Mutations in a minibinder against a bacterial peptidase M28 domain-containing protein

The target was a peptidase M28 domain-containing protein from bacteria.

Target sequence: MQNFSFESALEKKSHQGFNIVARFNPSSETQILIGAHWDTRPYADRDLEKKNFYKPILGANDGASGVAILLELAKLLNKNKPTIGVNLVFFDAEDSGVSEENESYCKGSIFFAKNLPIPNIKEAIILDMVGDKQLSLPIERNSLNFNPTLVRQLWDRAKKLNLKAFKGVVGLAIYDDHVPLFQYANIPSIDIIDFRYPNSFKNYWHTVEDTPKNCSPESLGQVGTLMVDYIFNRKFYFSK

Starting binder sequence: MSMEELVKTLRRMGRLAMLVVELKQLRREDSDSDDDSDAAELLQRILNSVDDDDDDDFLDEIEEEIERLRRRRR

Folding the sequences together gives this model.
């Protein structure tokens, strides 16, 4: 557990943050990180109904979806020893920021990147908003710049595994926990994210509609399958 | 992985996602600083207890611990 203090720009007050790390096969020469944020947006500040603005959000897709995959991976990694070192990281304070200040977000991953508790992380994968019923995962643009090899390998593998959520097109540049890992720790990091939640005509992101009812275990299963492939089928990836 | 094992894994992930939502709500039910660490300590204990053999017992233990922490705060 890595403790830190941060200021929530959205709430305009100080908090204690907690980054949580689970390590599997830490003696391996190759170490990777798979991360998700576990904090919840304090306010529904993107909700169309003003009465909902200060209501709490469940954060089912925005946080909990990635965390659920990491917890399932932890159970699988405990039963099946990987040949690489796998570091599951639960980042705090990702989502307390304000829209015009990128570094008001991702306070946990910024602190982690500046105070690395794990040496020699070769690359990282961030899972965020991976629960939508109609999951659509284009290539996030910063990810293509930070680790083009891993992007190509993962989307090629997703296609061969018939994981239809993974779209072979380049999408938006999104500031998420992979950016501080690259900027401050020089870790070639990518973000697996569906920012179109649920579609082009509605928005559940940062609203009271971010609930388990609007998520699907099948969507989590697609991302989880690719993570299992990445961890255990090393012959398809650059670093064995 | 067989189709049956895949279906089991998906059902477990669905229940686990619900428990994660409850864990995150536990963190937000109290604005006082001492309770900020309870959810983090629970998440770390969940990670330390993944050794348990029975998937249903694992999820039941998480649910019981969340309820125990809620009762302690009354």
């Amino acid at each position: 557990m890595q403790n830190f203090s941060f200021e929530s720009a959205l709430e305009k007050k100080s908090h204690q943050g907690f980054n949580i790390v689970a390590r599997f096969n830490p003696s391996s020469e190759t170490q990777i990180l798979i991360g998700a944020h576990w904090d919840t947006r304090p306010y529904a500040d993107r909700d169309l109904e003003k009465k909902n603005f200060y209501k709490p959000i469940l954060g089912a897709n925005d946080g909990a979806s990635g965390v659920a995959i990491l917890l399932e991976l932890a159970k699988l990694l405990n039963k099946n020893k990987p040949t690489i070192g796998v570091n599951l990281v639960f980042f705090d304070a990702e989502d307390s920021g304000v829209s015009e200040e990128n570094e008001s977000y991702c306070k946990g991953s910024i602190f982690f990147a500046k105070n690395l508790p794990i040496p020699n992380i070769k690359e990282a994968i961030i899972l965020d908003m991976v629960g939508d019923k109609q999951l659509s995962l284009p290539i996030e643009r910063n990810s293509l710049n930070f680790n083009p090899t891993l992007v190509r390998q993962l989307w090629d593998r997703a296609k061969k595994l018939n994981l239809k959520a993974f779209k072979g097109v380049v999408g938006l540049a999104i500031y998420d926990d992979h950016v501080p890992l690259f900027q401050y720790a020089n870790i070639p990091s990518i973000d697996i994210i569906d920012f179109r939640y649920p579609n082009s005509f509605k928005n559940y992101w940062h609203t009271v509609e971010d609930t388990p009812k609007n998520c699907s275990p099948e969507s989590l299963g697609q991302v989880g399958t690719l993570m299992v492939d990445y961890i255990f089928n090393r012959k398809f990836y650059f670093s064995k | 992985m067989s189709m049956e094992e895949l279906v089991k894994t998906l059902r477990r992930m669905g229940r686990l996602a619900m428990l994660v939502v409850e864990l995150k709500q536990l963190r937000r039910e109290d604005s006082d600083s001492d309770d900020d660490s309870d959810a983090a300590e629970l998440l770390q204990r969940i990670l330390n207890s993944v050794d348990d053999d029975d998937d249903d017992d694992f999820l039941d233990e998480i649910e019981e611990e969340i309820e125990r922490l809620r009762r302690r705060r009354r």

Every structure and change in binding described here was predicted by computation, not measured.

1. The first design carried Asp55Asn, in a binder loop after the second helix, where the aspartate formed a salt bridge with the target's Lys75. It came out about level with the starting design in the prediction and was not kept. The neutral asparagine only grazed Lys75, which suggested that this salt bridge contributed little.

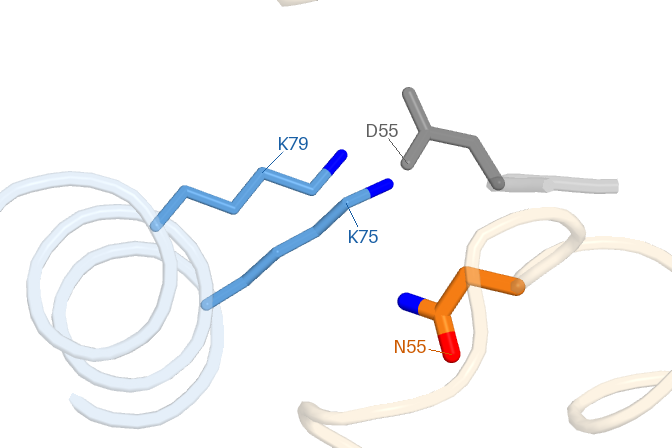
Asp55Asn, with the old side chain in gray, the new one in orange and the target's Lys75 and Lys79 in blue. The close-ups each come from a single predicted structure, whose polar contacts are dashed; the text goes by what most predictions agree on, which may be fewer bonds.

2. Asp52Ser changed a residue in the binder's second helix whose backbone formed a hydrogen bond with the target's Lys75. Predicted binding was essentially unchanged, and the starting design remained the running best. Serine made the same bond, probably because a backbone contact need not depend on the side chain.

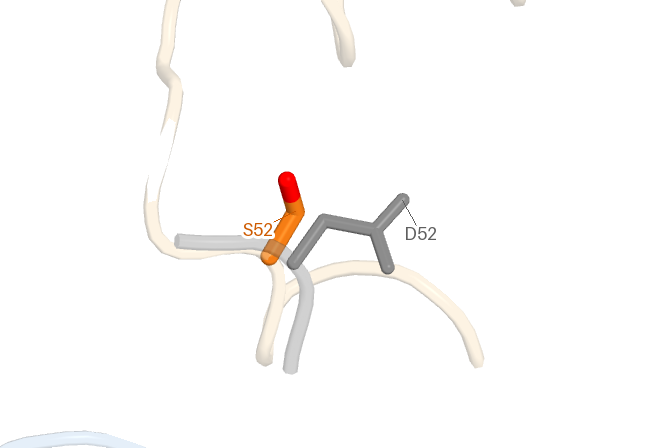
Asp52Ser, with no target residue near enough to be drawn.

3. Leu16Arg replaced a leucine in the binder's first helix that lay against the target's Leu71 and Glu72. The design was predicted to bind more weakly and was set aside. Arginine formed a salt bridge with Glu72, but gave up the packing and brought its positive charge near the target's Lys75. The new ion pair apparently could not pay for the lost nonpolar contact and the repulsion.

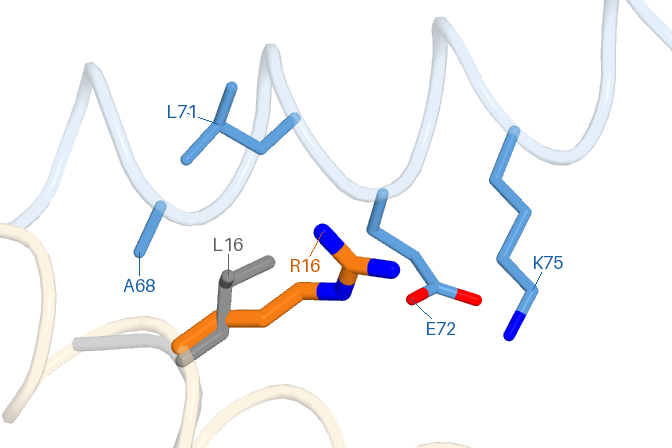
Leu16Arg beside the target's Ala68, Leu71, Glu72 and Lys75.

4. Leu43Trp altered a leucine in the binder's second helix that nestled among the target's Ile20, Trp38, Leu71 and Phe90. This design came out far behind the running best in the prediction. It could not be placed reliably on the target, so its contacts were unknown. Tryptophan is also hydrophobic, but its large, rigid rings may not have fitted the space that leucine filled.

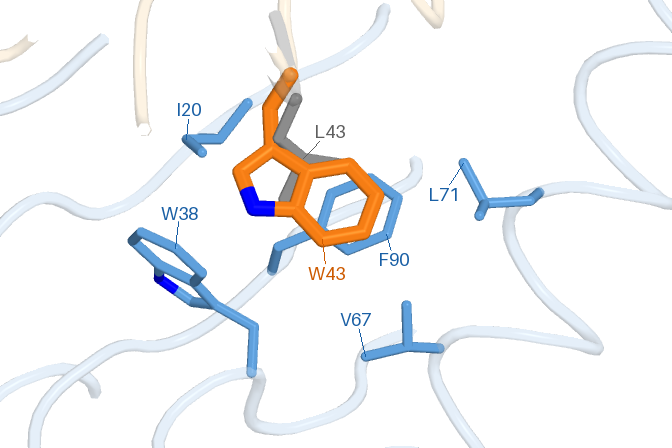
Leu43Trp among the target's Ile20, Trp38, Val67, Leu71 and Phe90.

5. In the binder's first helix, Val21Thr changed a valine that touched the target's Leu58 and Ala60. The prediction showed little difference, and valine was retained. Threonine kept the contact with Ala60 but not the one with Leu58. It has nearly the shape of valine, with a hydroxyl in place of a methyl, which may explain why it was tolerated.

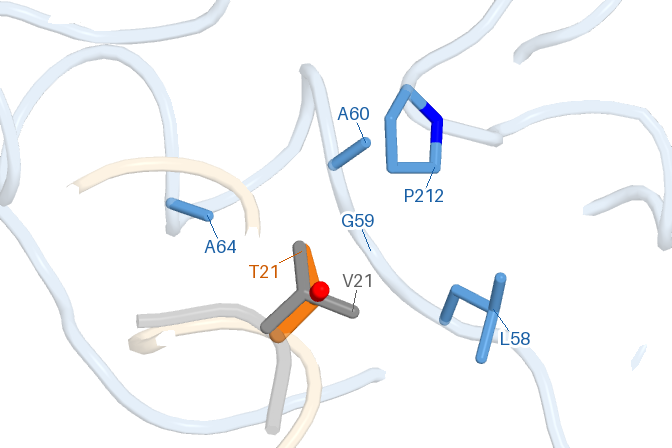
Val21Thr near the target's Leu58, Gly59, Ala60, Ala64 and Pro212.

6. Leu47Lys exchanged a leucine in the binder's second helix that rested on the target's Ala22, Leu71 and Phe90. The design was predicted to bind much more weakly than the running best. No dependable arrangement of the complex emerged. A likely cause was the cost of taking a charged amine out of water and placing it against nonpolar side chains.

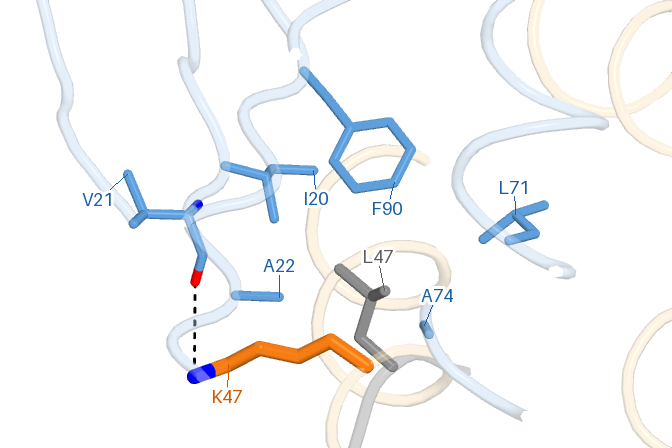
Leu47Lys with the target's Ile20, Ala22, Leu71, Ala74 and Phe90.

7. Leu47Arg replaced the same binder leucine, with its contacts to the target's Ala22, Leu71 and Phe90. It too fell far behind in the prediction, and leucine stayed. The binder's position was again uncertain. Together, the lysine and arginine results suggested that this hydrophobic patch could not accommodate a long, positively charged side chain.

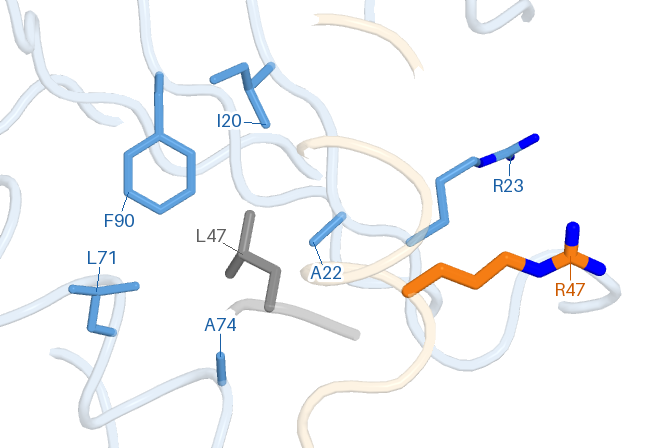
Leu47Arg, overlaid on the earlier design's pose, with the target's Ile20, Ala22, Leu71, Ala74 and Phe90.

8. Arg12Leu/Val21Asp combined two mutations in the binder's first helix. Arg12 had lain against the target's Glu72 and formed a salt bridge with it, while Val21 had touched the target's Leu58 and Ala60. Predicted binding was much weaker, and neither mutation was kept. The modelled complex was too uncertain for contacts to be read. Losing the salt bridge, burying a carboxylate or both could have been responsible, and this design could not separate them.

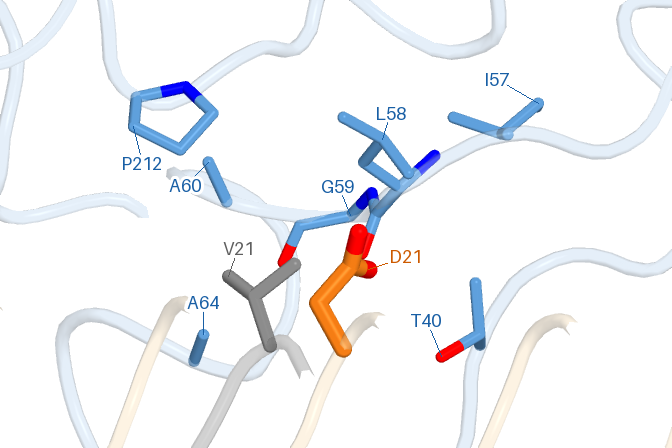
Val21Asp, overlaid on the earlier design's pose, with the target's Thr40, Leu58, Ala60, Ala64 and Pro212.

9. Leu43Asn changed the binder leucine that sat among the target's Ile20, Trp38, Leu71 and Phe90. The design came out far behind in the prediction and was dropped. It had no well-defined placement, but a small polar amide would be a poor partner for this nonpolar cluster. With tryptophan also disfavored, the site seemed to require both hydrophobic character and a suitable size.

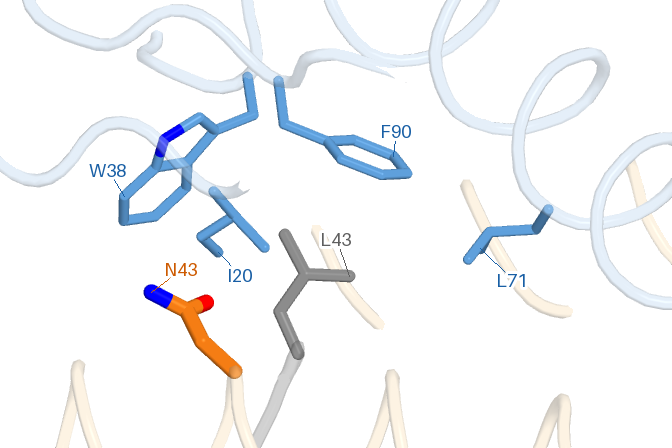
Leu43Asn among the target's Ile20, Trp38, Leu71 and Phe90.

10. Val20Pro replaced a valine in the binder's first helix that contacted the target's Ala64 and Val67. The design was predicted to bind more weakly, leaving the starting design as the running best. Its position on the target could not be settled. Proline lacks the backbone amide hydrogen used in helical hydrogen bonds, so it may have distorted the middle of this helix.

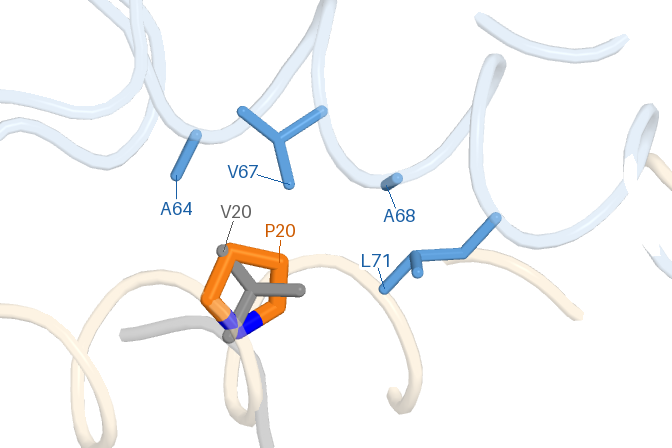
Val20Pro beside the target's Ala64, Val67, Ala68 and Leu71.

11. Lys24Gln altered a lysine in the binder's first helix that lay against the target's Trp38, Thr40 and Ala64. The lysine also formed hydrogen bonds with Thr40 and with the target's backbone at Asp39, Gly59 and Asp62. The design was predicted to bind much more tightly and became the running best. Glutamine hydrogen-bonded to the backbone of Trp38 and fitted against Trp38, Asp39 and Thr40. A neutral amide plausibly cost less to bury among these loops than a charged amine, however well bonded the lysine had looked.

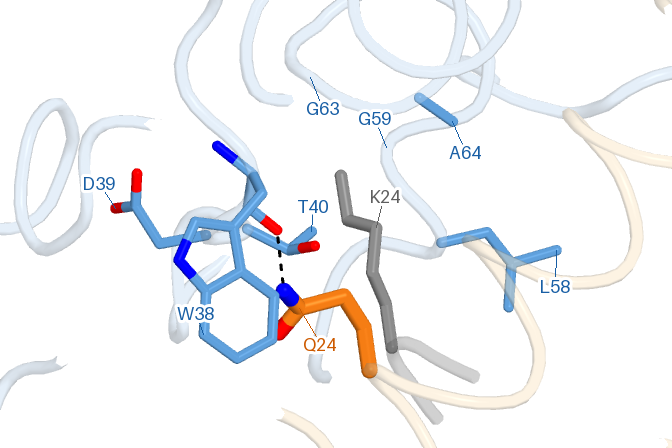
Lys24Gln with the target's Trp38, Asp39, Thr40, Gly59 and Ala64.

12. With Gln24 in place, Ala17Met lengthened a side chain in the binder's first helix that had scarcely reached the target's Ala64 and Ala68. The design came out ahead in the prediction and was carried forward. Methionine extended to the target's Ala60, Ala64, Ser65, Pro212 and Cys215. Elsewhere, the backbone of the binder's Leu47 gained a hydrogen bond to the target's Asn78. The flexible, nonpolar side chain probably filled space that alanine had left empty.

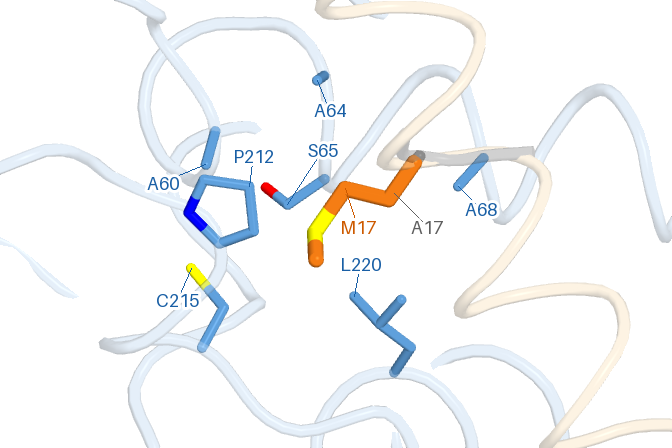
Ala17Met among the target's Ala60, Ala64, Ser65, Ala68, Pro212 and Cys215.

13. Ala40Pro/Asp51Met changed two residues in the binder's second helix. Ala40 had touched the target's Met1, Phe18 and Trp38, whereas Asp51 had made no lasting contact. The design was predicted to bind more tightly, and both mutations joined the running best. Proline kept alanine's partners, while methionine settled against the target's Phe24, Ala74 and Asn78 and made a backbone hydrogen bond to Asn78. The binder's Gln25 gained a hydrogen bond to the target's Ile57 backbone, and the binder's Val50 gained packing and a backbone hydrogen bond with the target's Lys75. Meanwhile the binder's Ser37, Leu43 and Leu47 lost their respective contacts with the target's Phe18, Leu71 and Asn78. Methionine's added packing may have helped, and proline is usually easier to accommodate near the start of a helix, but neither mutation was tested alone.

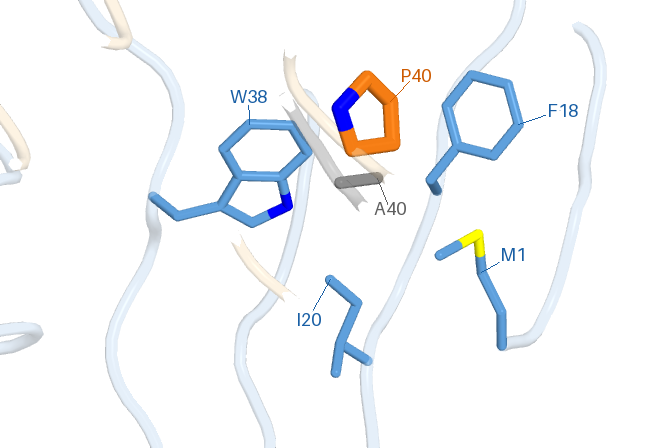
Ala40Pro beside the target's Met1, Phe18, Ile20 and Trp38.

14. Val50Arg replaced a valine in the binder's second helix that rested on the target's Leu71 and Lys75, with a backbone hydrogen bond to the latter. The design came out behind the running best in the prediction and was not kept. Arginine found no steady partner. The binder's Met51 left the target's Phe24 and Ala74, and the binder's Gln25 lost its hydrogen bond, although binder residues Met17, Leu43 and Met51 picked up contacts with the target's Ala60, Leu71 and Lys75, respectively. A long, positive side chain probably suited this spot near Lys75 less well than compact valine.

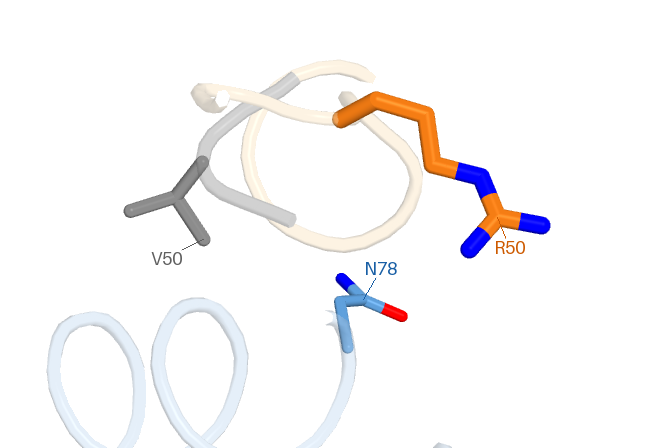
Val50Arg, with the earlier binder overlaid on the new pose and the target's Asn78 shown.

15. Arg12Ala shortened an arginine in the binder's first helix that formed a salt bridge with the target's Glu72 and lay against the target's like-charged Lys75. The design was predicted to bind more weakly, so arginine stayed. Alanine hardly reached Glu72, and the binder's Val50 and Asp53 lost their backbone hydrogen bonds to Lys75, with Val50 also losing its packing there. Arginine's salt bridge and packing seemed to outweigh any repulsion from the lysine.

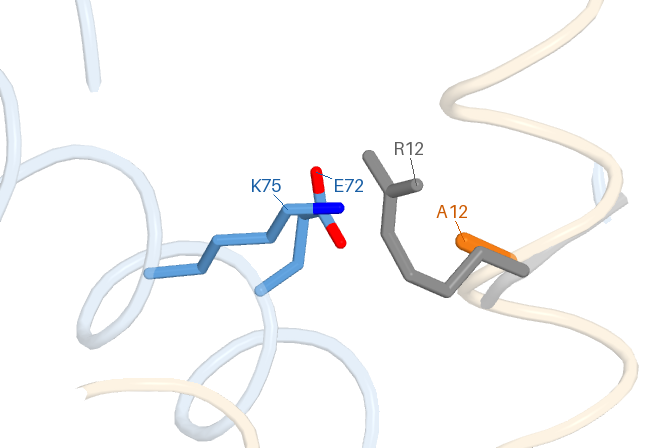
Arg12Ala beside the target's Glu72 and Lys75.

The best design overall was design 13, which carried Ala17Met/Lys24Gln/Ala40Pro/Asp51Met. It was predicted to bind much more tightly than the starting design, and its interface was modelled with confidence.

Final binder sequence: MSMEELVKTLRRMGRLMMLVVELQQLRREDSDSDDDSDAPELLQRILNSVMDDDDDDFLDEIEEEIERLRRRRR

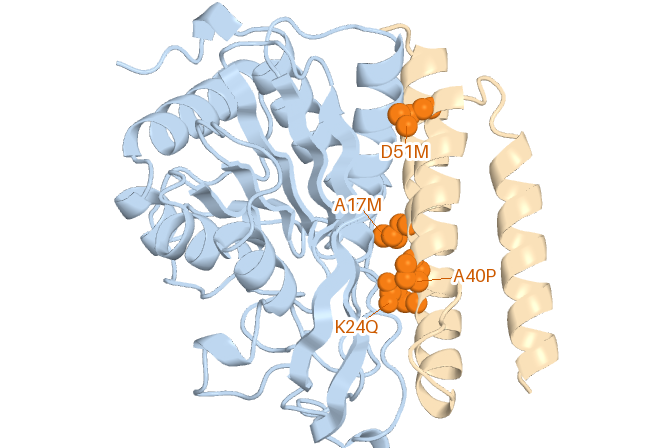
The final complex, with the target in pale blue, the binder in pale orange and the side chains that differ from the start as orange spheres.

Taken together, the predictions favored a binder whose two helices presented well-fitted nonpolar side chains to the target. On the second helix, they favored leucine at position 43, against the target's Ile20, Trp38 and Phe90, and at position 47, against the target's Ala22, Leu71 and Phe90, with a compact valine at position 50. The binder's Pro40 and Met51 were favored as a pair. On the first helix, the predictions favored keeping Leu16 and Val20 and adding a longer nonpolar side chain, methionine, at position 17, reaching toward the target's Pro212 and Cys215.

Among polar residues, the predictions strongly favored neutral glutamine over lysine at binder position 24, bonded to the backbone of the target's Trp38. They also favored arginine at binder position 12, paired with the target's Glu72. Binder positions 21, 52 and 55 tolerated the modest changes tried singly there. The changes to avoid, by these predictions, were positive charge at binder positions 16, 47 and 50, a much bulkier or a polar side chain at position 43, and proline in mid-helix at position 20.